# Swapping side chains on a nanobody against a bacterial immunity protein

The target is a bacterial Immunity protein 40 domain-containing protein, or possibly one domain of it. Its binding site spans strands and loops, mixing acidic side chains with tyrosines and other hydrophobic groups.

Target sequence: MSVEEDGAAFIDEDYVNIVPQDLLERGIRLREEYGIYDIAWKFDDVMEVLKITRGKGMIILGGDVYRLNGNEPIITYDNWYTEEEDDNAFELAIEYITKYRARNGDDFAYCPTICPGRVPK

The binder is a nanobody, starting from this sequence: QVQLQESGGGLVQPGGSLRLSCAASGFTLRYYYMSWVRQAPGEGREWVSTIRRKGGVTYYADSVKGRFTIARDNVKNTLYLLMDSLKSDDTAVYYCARALDPFGDYRYWGQGTQVTVSS

Here is the predicted structure of the unmutated complex.
Amino acid sequence: MSVEEDGAAFIDEDYVNIVPQDLLERGIRLREEYGIYDIAWKFDDVMEVLKITRGKGMIILGGDVYRLNGNEPIITYDNWYTEEEDDNAFELAIEYITKYRARNGDDFAYCPTICPGRVPK
Amino acid sequence: QVQLQESGGGLVQPGGSLRLSCAASGFTLRYYYMSWVRQAPGEGREWVSTIRRKGGVTYYADSVKGRFTIARDNVKNTLYLLMDSLKSDDTAVYYCARALDPFGDYRYWGQGTQVTVSS
């Protein structure tokens, strides 16, 4: 039994058609260090990712915070979550990230958990 | 309706192995921290293991590290706990839980599956 990536899940390669190339290139990919099929962004970039994905009608289910040592992401245990039915999920993500930066400074990246579709029944 | 249903428990001798399953419905399992938590008779609940959303990063309580493996099958939407080298101290009801964070605060629980390690 192994941890599996595929199925209907949104993965880091799916961002190619969703966010501008320069924003994608500024992202910190998590796959090589952690086997996490997603991307973390610094504060200004994650705010733009949230704006774009919100504008495309995507669902956010929370996110995770990474501390940066240079460009190396280091897992923290800090995260936030939202339910699929939370109409204010993007506002909650923005609020969490904004407060986190205000409290902890700029040496962090944020990996929102973005879902393009409905959760299977 | 978030639902979690555990199975695969049973009676096993010390040193034996079991695989527990947790079928999830009403949500996509890979987007959430998922945990196994156990409760021995007369004890409080004890965190066992967590798997991180969207990845393979895993966490284990010291008491099970090296013996237990948490795994996820995203196609079947099912969480597993592979238990090897079982000891009498592992006897407990094992619960699958959808967690708010890696180490605690569980929003949804299954009904549990009994694991009994006895000679």
């Amino acid at each position: 039994m192994s941890v599996e990536e595929d199925g209907a899940a949104f993965i880091d390669e799916d961002y190619v058609n969703i966010v501008p190339q320069d924003l994608l290139e500024r992202g910190i990919r998590l796959r090589e260090e952690y086997g996490i099929y997603d991307i973390a962004w610094k504060f200004d970039d994650v705010m733009e990712v949230l704006k774009i994905t919100r504008g495309k009608g995507m669902i956010i289910l929370g996110g995770d915070v990474y501390r940066l040592n240079g460009n190396e992401p280091i897992i923290t245990y800090d995260n936030w979550y939202t339910e699929e039915e939370d109409d204010n999920a993007f506002e909650l993500a923005i609020e969490y990230i904004t407060k986190y930066r205000a409290r902890n400074g700029d040496d962090f990246a944020y990996c929102p958990t973005i879902c393009p579709g409905r959760v299977p029944k | 309706q978030v639902q979690l249903q555990e199975s695969g428990g049973g009676l096993v001798q010390p040193g034996g192995s079991l695989r527990l399953s947790c079928a999830a419905s009403g949500f996509t399992l890979r987007y959430y921290y998922m945990s196994w938590v156990r409760q021995a008779p007369g004890e409080g609940r004890e965190w066992v293991s967590t798997i991180r959303r969207k990845g393979g990063v895993t966490y284990y309580a010291d008491s099970v590290k090296g013996r237990f493996t948490i795994a996820r099958d995203n196609v079947k939407n099912t969480l597993y706990l592979l238990m090897d080298s079982l000891k009498s101290d592992d006897t407990a009801v094992y619960y699958c839980a959808r967690a708010l964070d890696p180490f605690g605060d569980y929003r949804y629980w299954g009904q549990g599956t009994q694991v009994t390690v006895s000679s």

Numbering is sequential along each chain, not by an antibody scheme. Every structure and binding effect here is computed rather than measured. Each candidate makes its swaps on the running best binder and is compared with it.

## p.Leu100Thr

Problem: What happens when a leucine in the binder's CDR3 loop becomes a smaller, polar threonine?

Solution: p.Leu100Thr outperforms in silico and is kept. Both side chains rest against target Tyr81, so the contacts do not explain the gain. Threonine's branching close to the backbone may suit this loop.

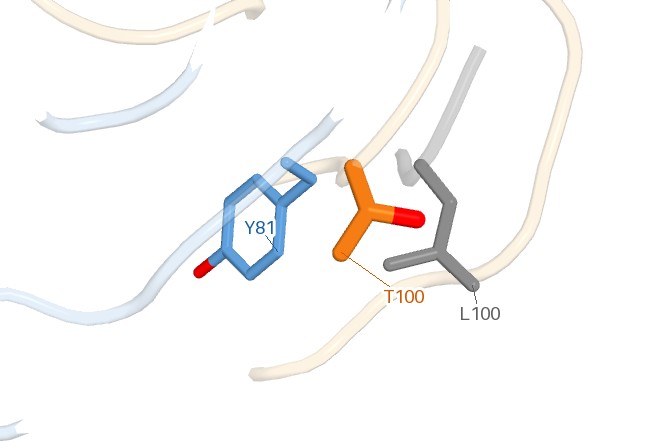
The p.Leu100Thr swap, with the old side chain gray, the new one orange and target Tyr81 blue. The close-ups each come from a single predicted structure, whose polar contacts are dashed; the discussion ignores those that don't recur across predictions.

## p.Lys54Tyr and p.Phe103Gly

Problem: What follows from adding a ring in CDR2 and removing one in CDR3?

Solution: With p.Lys54Tyr and p.Phe103Gly, the candidate is a far poorer predicted binder and is dropped. Lys54 had formed a salt bridge with target Asp38, while Phe103 lay against target Tyr77. No reliable pose emerges, and either loss could be responsible.

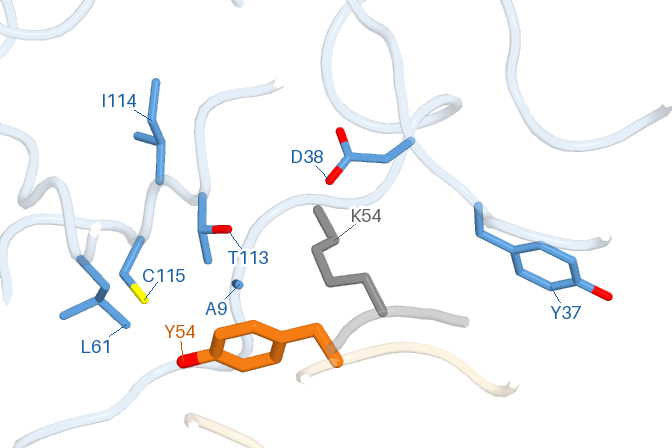
The p.Lys54Tyr swap near target Tyr37, Asp38 and Thr113.

## p.Arg52Asn and p.Val57Ile

Problem: How does CDR2 respond to a short amide and a slightly larger hydrophobic group?

Solution: Together, p.Arg52Asn and p.Val57Ile underperform badly in silico and are discarded. The candidate's placement is uncertain. Asparagine may be poorly shaped to replace Arg52, which reached target Ile36, Asp64 and Tyr66, but the swaps' effects cannot be separated.

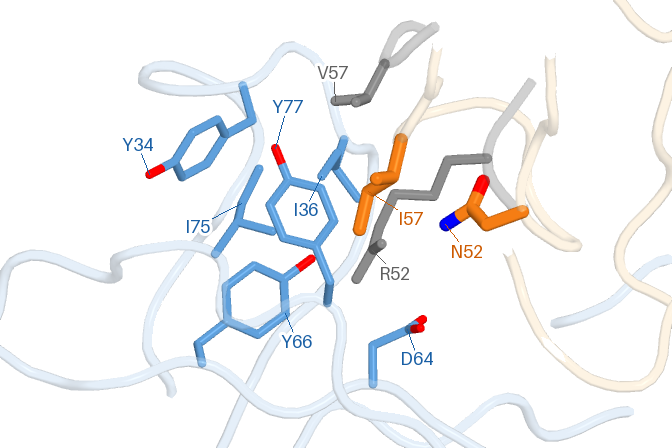
Swaps p.Arg52Asn and p.Val57Ile among target Tyr34, Ile36, Asp64 and Tyr66.

## p.Arg52Trp and p.Asp101Asn

Problem: What if two charged binder residues turn neutral, one of them aromatic?

Solution: p.Arg52Trp with p.Asp101Asn gives a better predicted binder, the new running best. Trp52 gives up the salt bridge to target Asp64 and the hydrogen bond to Tyr66. Its broad ring still touches target Ile36 and Asp64 and adds Ile75 and Tyr77, which may compensate.

Asn101, like the aspartate, only grazes target Asn79. Elsewhere, binder Tyr59 gains a hydrogen bond to target Tyr77, and binder Thr100 a backbone hydrogen bond to target Asn79. Neither swap can take sole credit.

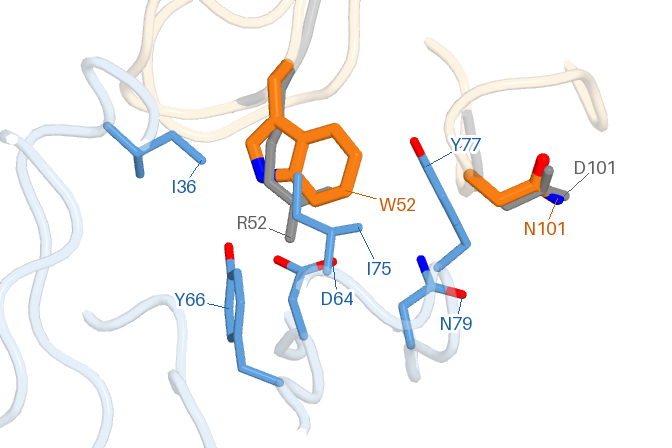
Swaps p.Arg52Trp and p.Asp101Asn with target Ile36, Asp64, Ile75, Tyr77 and Asn79.

## p.Lys54Arg and p.Gly56Ile

Problem: How do a larger positive group and an added side chain fare in CDR2?

Solution: The p.Lys54Arg and p.Gly56Ile candidate underperforms in silico and is set aside. Arg54 keeps the salt bridge to target Asp38, loses that to Asp14, and hydrogen-bonds to the target backbone at Phe10 and Ile114. Ile56 adds packing against target Gly35 and Tyr37. With so much gained, the contacts offer no clear explanation.

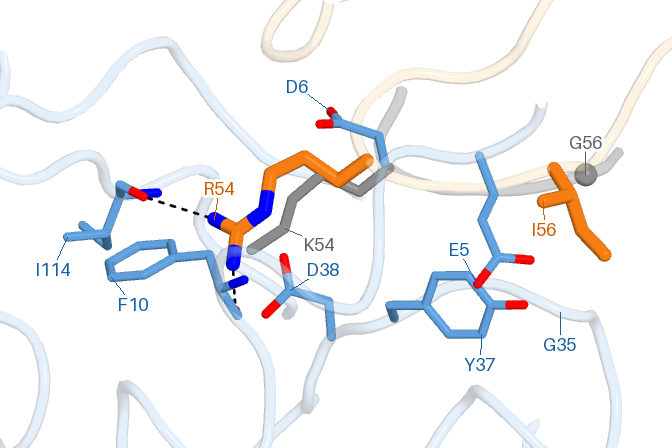
Swaps p.Lys54Arg and p.Gly56Ile beside target Phe10, Gly35, Tyr37 and Asp38.

## p.Lys54Glu

Problem: What does reversing the charge at binder position 54 do?

Solution: p.Lys54Glu makes a much poorer predicted binder, so lysine stays. No dependable pose is found. Lysine paired with target Asp14 and Asp38, and those acids would probably repel a glutamate.

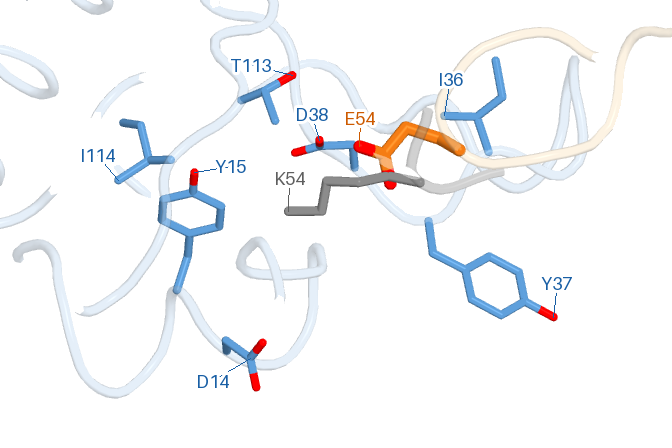
The p.Lys54Glu swap near target Asp14, Tyr37 and Asp38.

## p.Trp52Gln, p.Thr100Leu and p.Asn101Asp

Problem: How does glutamine at binder position 52 combine with the original CDR3?

Solution: Combining p.Trp52Gln, p.Thr100Leu and p.Asn101Asp yields a poorer predicted binder, which is not kept. Gln52 retains only target Ile36 from tryptophan's partners, and binder Tyr59 loses its hydrogen bond to target Tyr77. Leu100 lacks the backbone hydrogen bond to target Asn79. Since an earlier gain is also undone, glutamine need not be the cause.

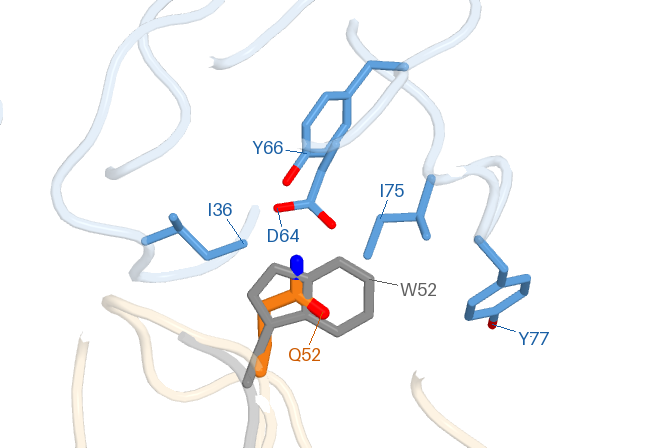
The p.Trp52Gln swap among target Ile36, Asp64, Ile75 and Tyr77.

## p.Arg53Gln and p.Gly55His

Problem: What happens when the residues flanking binder Lys54 change?

Solution: In silico, p.Arg53Gln with p.Gly55His underperforms sharply and is rejected. The complex cannot be modelled with confidence. Arg53 had bridged to target Asp64 and hydrogen-bonded to target Thr113 and the backbone of Leu61, Gly63 and Trp80. A neutral glutamine probably cannot reproduce that network, and histidine may crowd the loop.

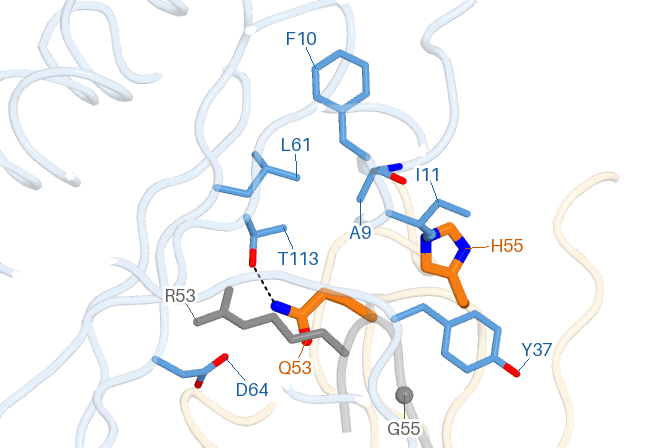
Swaps p.Arg53Gln and p.Gly55His with target Tyr37, Leu61, Asp64 and Thr113.

## p.Gly56Ile, p.Val57Ile and p.Pro102Val

Problem: What comes of placing branched hydrophobic residues in CDR2 and CDR3?

Solution: The trio p.Gly56Ile, p.Val57Ile and p.Pro102Val outperforms in silico and is carried forward. Ile56 keeps glycine's backbone hydrogen bond with target Gly35 and adds packing on Gly35 and Tyr37. Ile57 holds target Ile36 but leaves Tyr34 and Ile75, while position 102 now brushes target Tyr77 instead of Asn79.

Both isoleucines appeared in losing candidates, which suggests that the accompanying swaps matter, though none is isolated here.

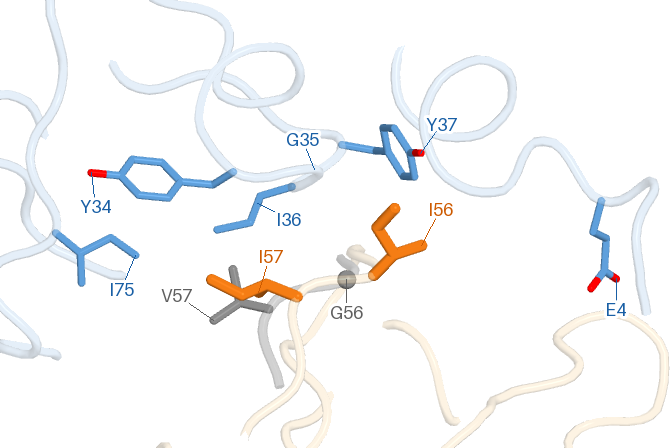
Swaps p.Gly56Ile and p.Val57Ile alongside target Tyr34, Gly35, Ile36 and Tyr37.

## p.Trp52Phe and p.Arg98Met

Problem: How does the binder fare with a smaller ring and one less positive charge?

Solution: A far poorer predicted binder results from p.Trp52Phe and p.Arg98Met, and neither is kept. There is no trustworthy pose. Methionine cannot replace Arg98's salt bridge to target Glu83, and phenylalanine may fit the target surface around Ile36 and Tyr77 differently. Either could matter.

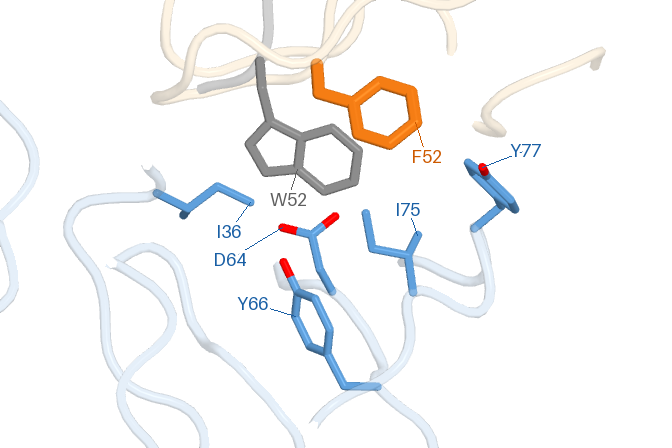
The p.Trp52Phe swap among target Ile36, Asp64, Ile75 and Tyr77.

## p.Lys54Asn and p.Thr100Trp

Problem: What if binder position 54 shrinks while position 100 grows?

Solution: p.Lys54Asn plus p.Thr100Trp underperforms by a wide margin in silico and is dropped. Asn54 trades the salt bridge to target Asp38 for a hydrogen bond. Trp100 preserves threonine's contacts with target Asn79 and Tyr81, but binder Arg98 loses its hydrogen bond to that tyrosine. Lost charge and added bulk are both plausible causes.

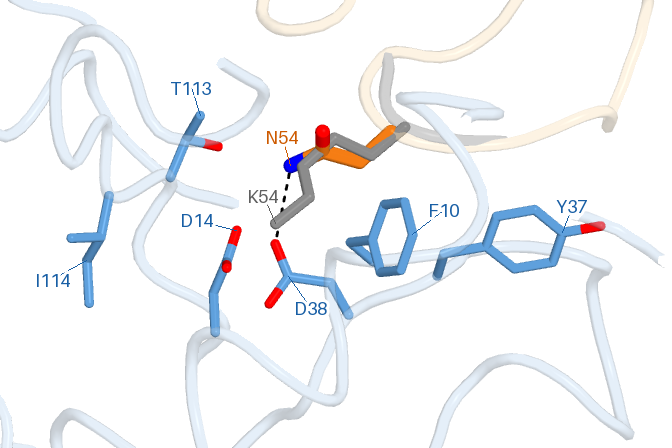
The p.Lys54Asn swap near target Asp14, Tyr37 and Asp38.

## p.Arg53Phe and p.Tyr59Phe

Problem: What do phenylalanines do in place of two hydrogen-bonding CDR2 residues?

Solution: With p.Arg53Phe and p.Tyr59Phe, the nanobody is a much poorer predicted binder, and the running best stands. No convincing pose appears. Phenylalanine lacks both the charge Arg53 offered target Asp64 and the hydroxyl of Tyr59, which hydrogen-bonded to target Tyr77, so lost polar contacts are a likely cause.

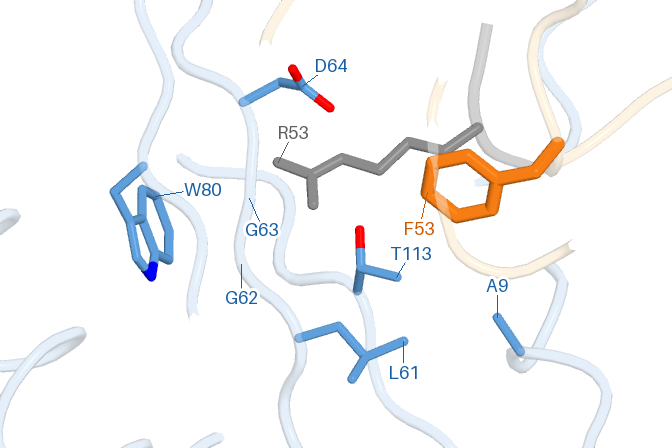
The p.Arg53Phe swap with target Leu61, Gly63, Asp64 and Thr113.

## p.Gly55Val and p.Thr100His

Problem: How do larger residues behave at binder positions 55 and 100?

Solution: The pairing of p.Gly55Val and p.Thr100His underperforms heavily in silico and is discarded. Its pose is unresolved. Gly55 only skimmed target Gly35, Ile36 and Tyr37, but its flexibility may help shape CDR2. Histidine might also sit less well than threonine against target Tyr81.

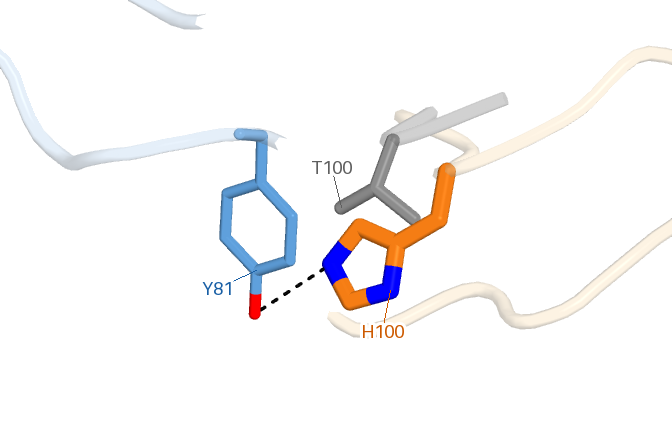
The p.Thr100His swap beside target Tyr81.

## p.Tyr33Arg and p.Lys54Leu

Problem: What if CDR1 gains a positive charge as CDR2 gives one up?

Solution: p.Tyr33Arg with p.Lys54Leu produces a far poorer predicted binder and goes no further. The candidate cannot be placed reliably. Tyr33 had hydrogen-bonded to target Asp64, and an arginine there apparently does not make up for removing Lys54's salt bridge to target Asp38. It may also do harm itself.

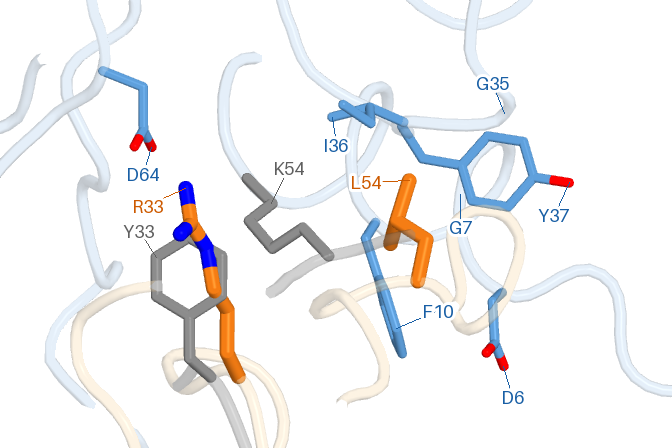
Swaps p.Tyr33Arg and p.Lys54Leu, laid onto the earlier design's pose, with target Tyr37, Asp38 and Asp64.

## p.Gly55Gln, p.Arg98Lys and p.Phe103Leu

Problem: How does a new CDR2 amide combine with two conservative CDR3 swaps?

Solution: In silico, the set p.Gly55Gln, p.Arg98Lys and p.Phe103Leu greatly underperforms and is rejected. Gln55 gains packing on target Ile36 and a hydrogen bond to Tyr37's backbone. Lys98 still bridges to target Glu83, and Leu103 still meets target Tyr77. However, binder Trp52 loses contact with target Asp64 and Tyr77, hinting at a shift in the overall fit.

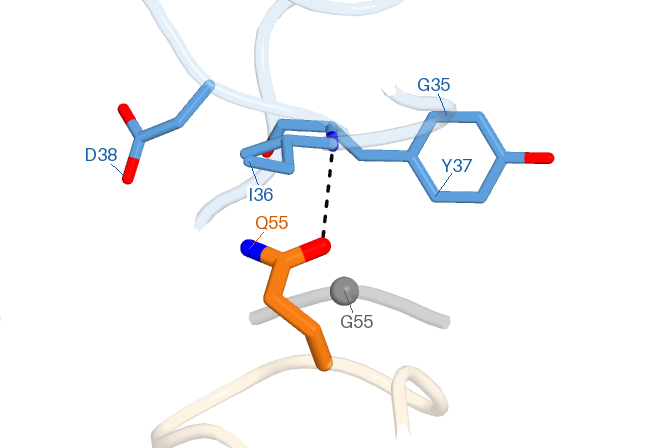
The p.Gly55Gln swap alongside target Gly35, Ile36, Tyr37 and Asp38.

## p.Trp52Gln and p.Thr100Ile

Problem: What does glutamine at binder position 52 do with isoleucine at 100?

Solution: p.Trp52Gln and p.Thr100Ile make a better predicted binder, and both are kept. Gln52 again touches only target Ile36, while Ile100 preserves the packing on target Tyr81 and the backbone hydrogen bond to Asn79, a bond Leu100 lacked. Binder Tyr31 gains contacts with target Ala9 and Phe10, perhaps offsetting the missing ring. Glutamine's value may depend on the surrounding sequence.

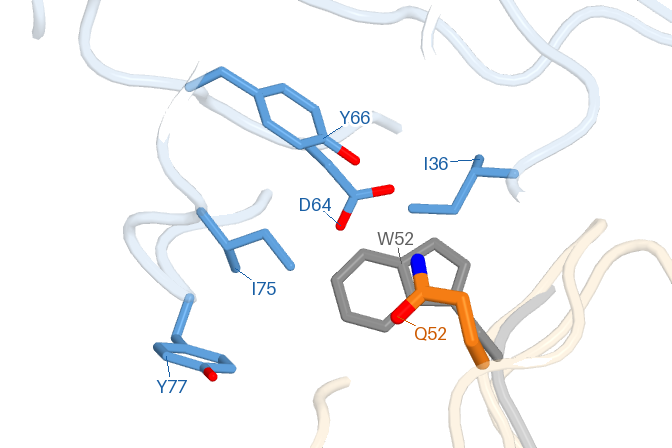
The p.Trp52Gln swap with target Ile36, Asp64, Tyr66 and Tyr77.

## p.Lys54Ile

Problem: What does a hydrophobic residue at binder position 54 do on its own?

Solution: p.Lys54Ile underperforms severely in silico, so lysine remains. No credible pose is obtained. Isoleucine's side chain can supply neither the salt bridge to target Asp38 nor the hydrogen bond to target Phe10's backbone, which probably explains the drop.

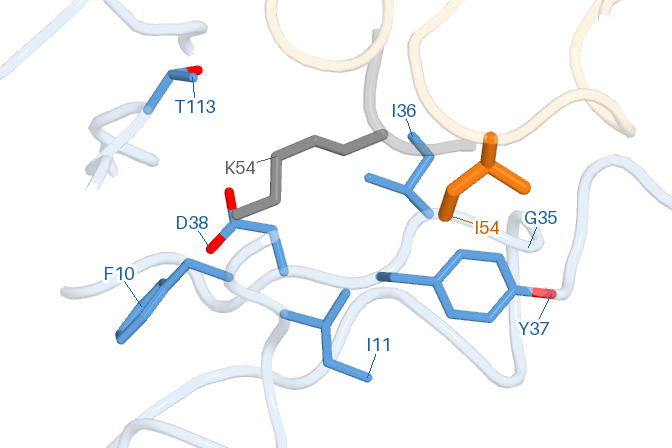
The p.Lys54Ile swap, laid onto the earlier design's pose, near target Phe10, Tyr37 and Asp38.

## What this target wants from a binder

The best design overall is: QVQLQESGGGLVQPGGSLRLSCAASGFTLRYYYMSWVRQAPGEGREWVSTIQRKGIITYYADSVKGRFTIARDNVKNTLYLLMDSLKSDDTAVYYCARAINVFGDYRYWGQGTQVTVSS

It carries p.Arg52Gln, p.Gly56Ile, p.Val57Ile, p.Leu100Ile, p.Asp101Asn and p.Pro102Val. It is a far better predicted binder than the start, with a confidently modelled interface.

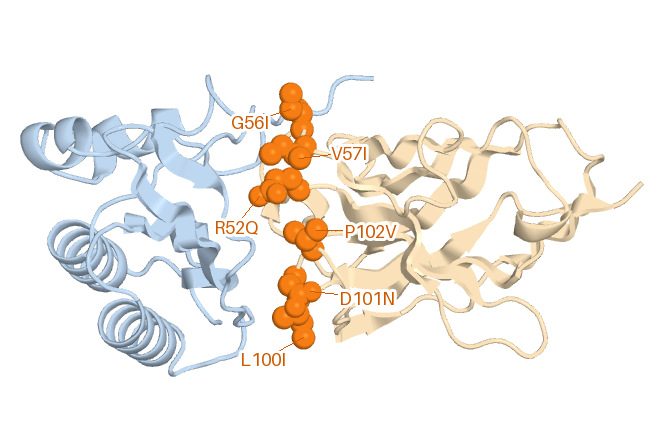
The final complex, with the target pale blue, the binder pale orange and side chains that differ from the start as orange spheres.

The predictions most clearly favor lysine at binder position 54, facing target Asp38. Every candidate replacing it does worse, even with arginine, and glutamate or isoleucine alone causes a large drop. They also favor binder Arg53 against target Asp64 and the nearby backbone, Tyr33 at the same acid, Arg98 at target Glu83, and Tyr59 and Phe103 on target Tyr77, although these change only alongside other swaps. Binder Tyr31, never varied, covers the target patch around Phe10 and Leu61.

The room for change lies mainly in packing. The predictions favor threonine or isoleucine, both branched near the backbone, at binder position 100 against target Tyr81. In suitable combinations they also favor isoleucines at 56 and 57 along the target's Tyr34 to Tyr37 loop, and tryptophan or glutamine at 52 beside target Ile36.

The changes to avoid, on this computed evidence, are removing the positive charge at 54 and, less certainly, removing it at 53 or 98, enlarging Gly55, or placing a ring at 100.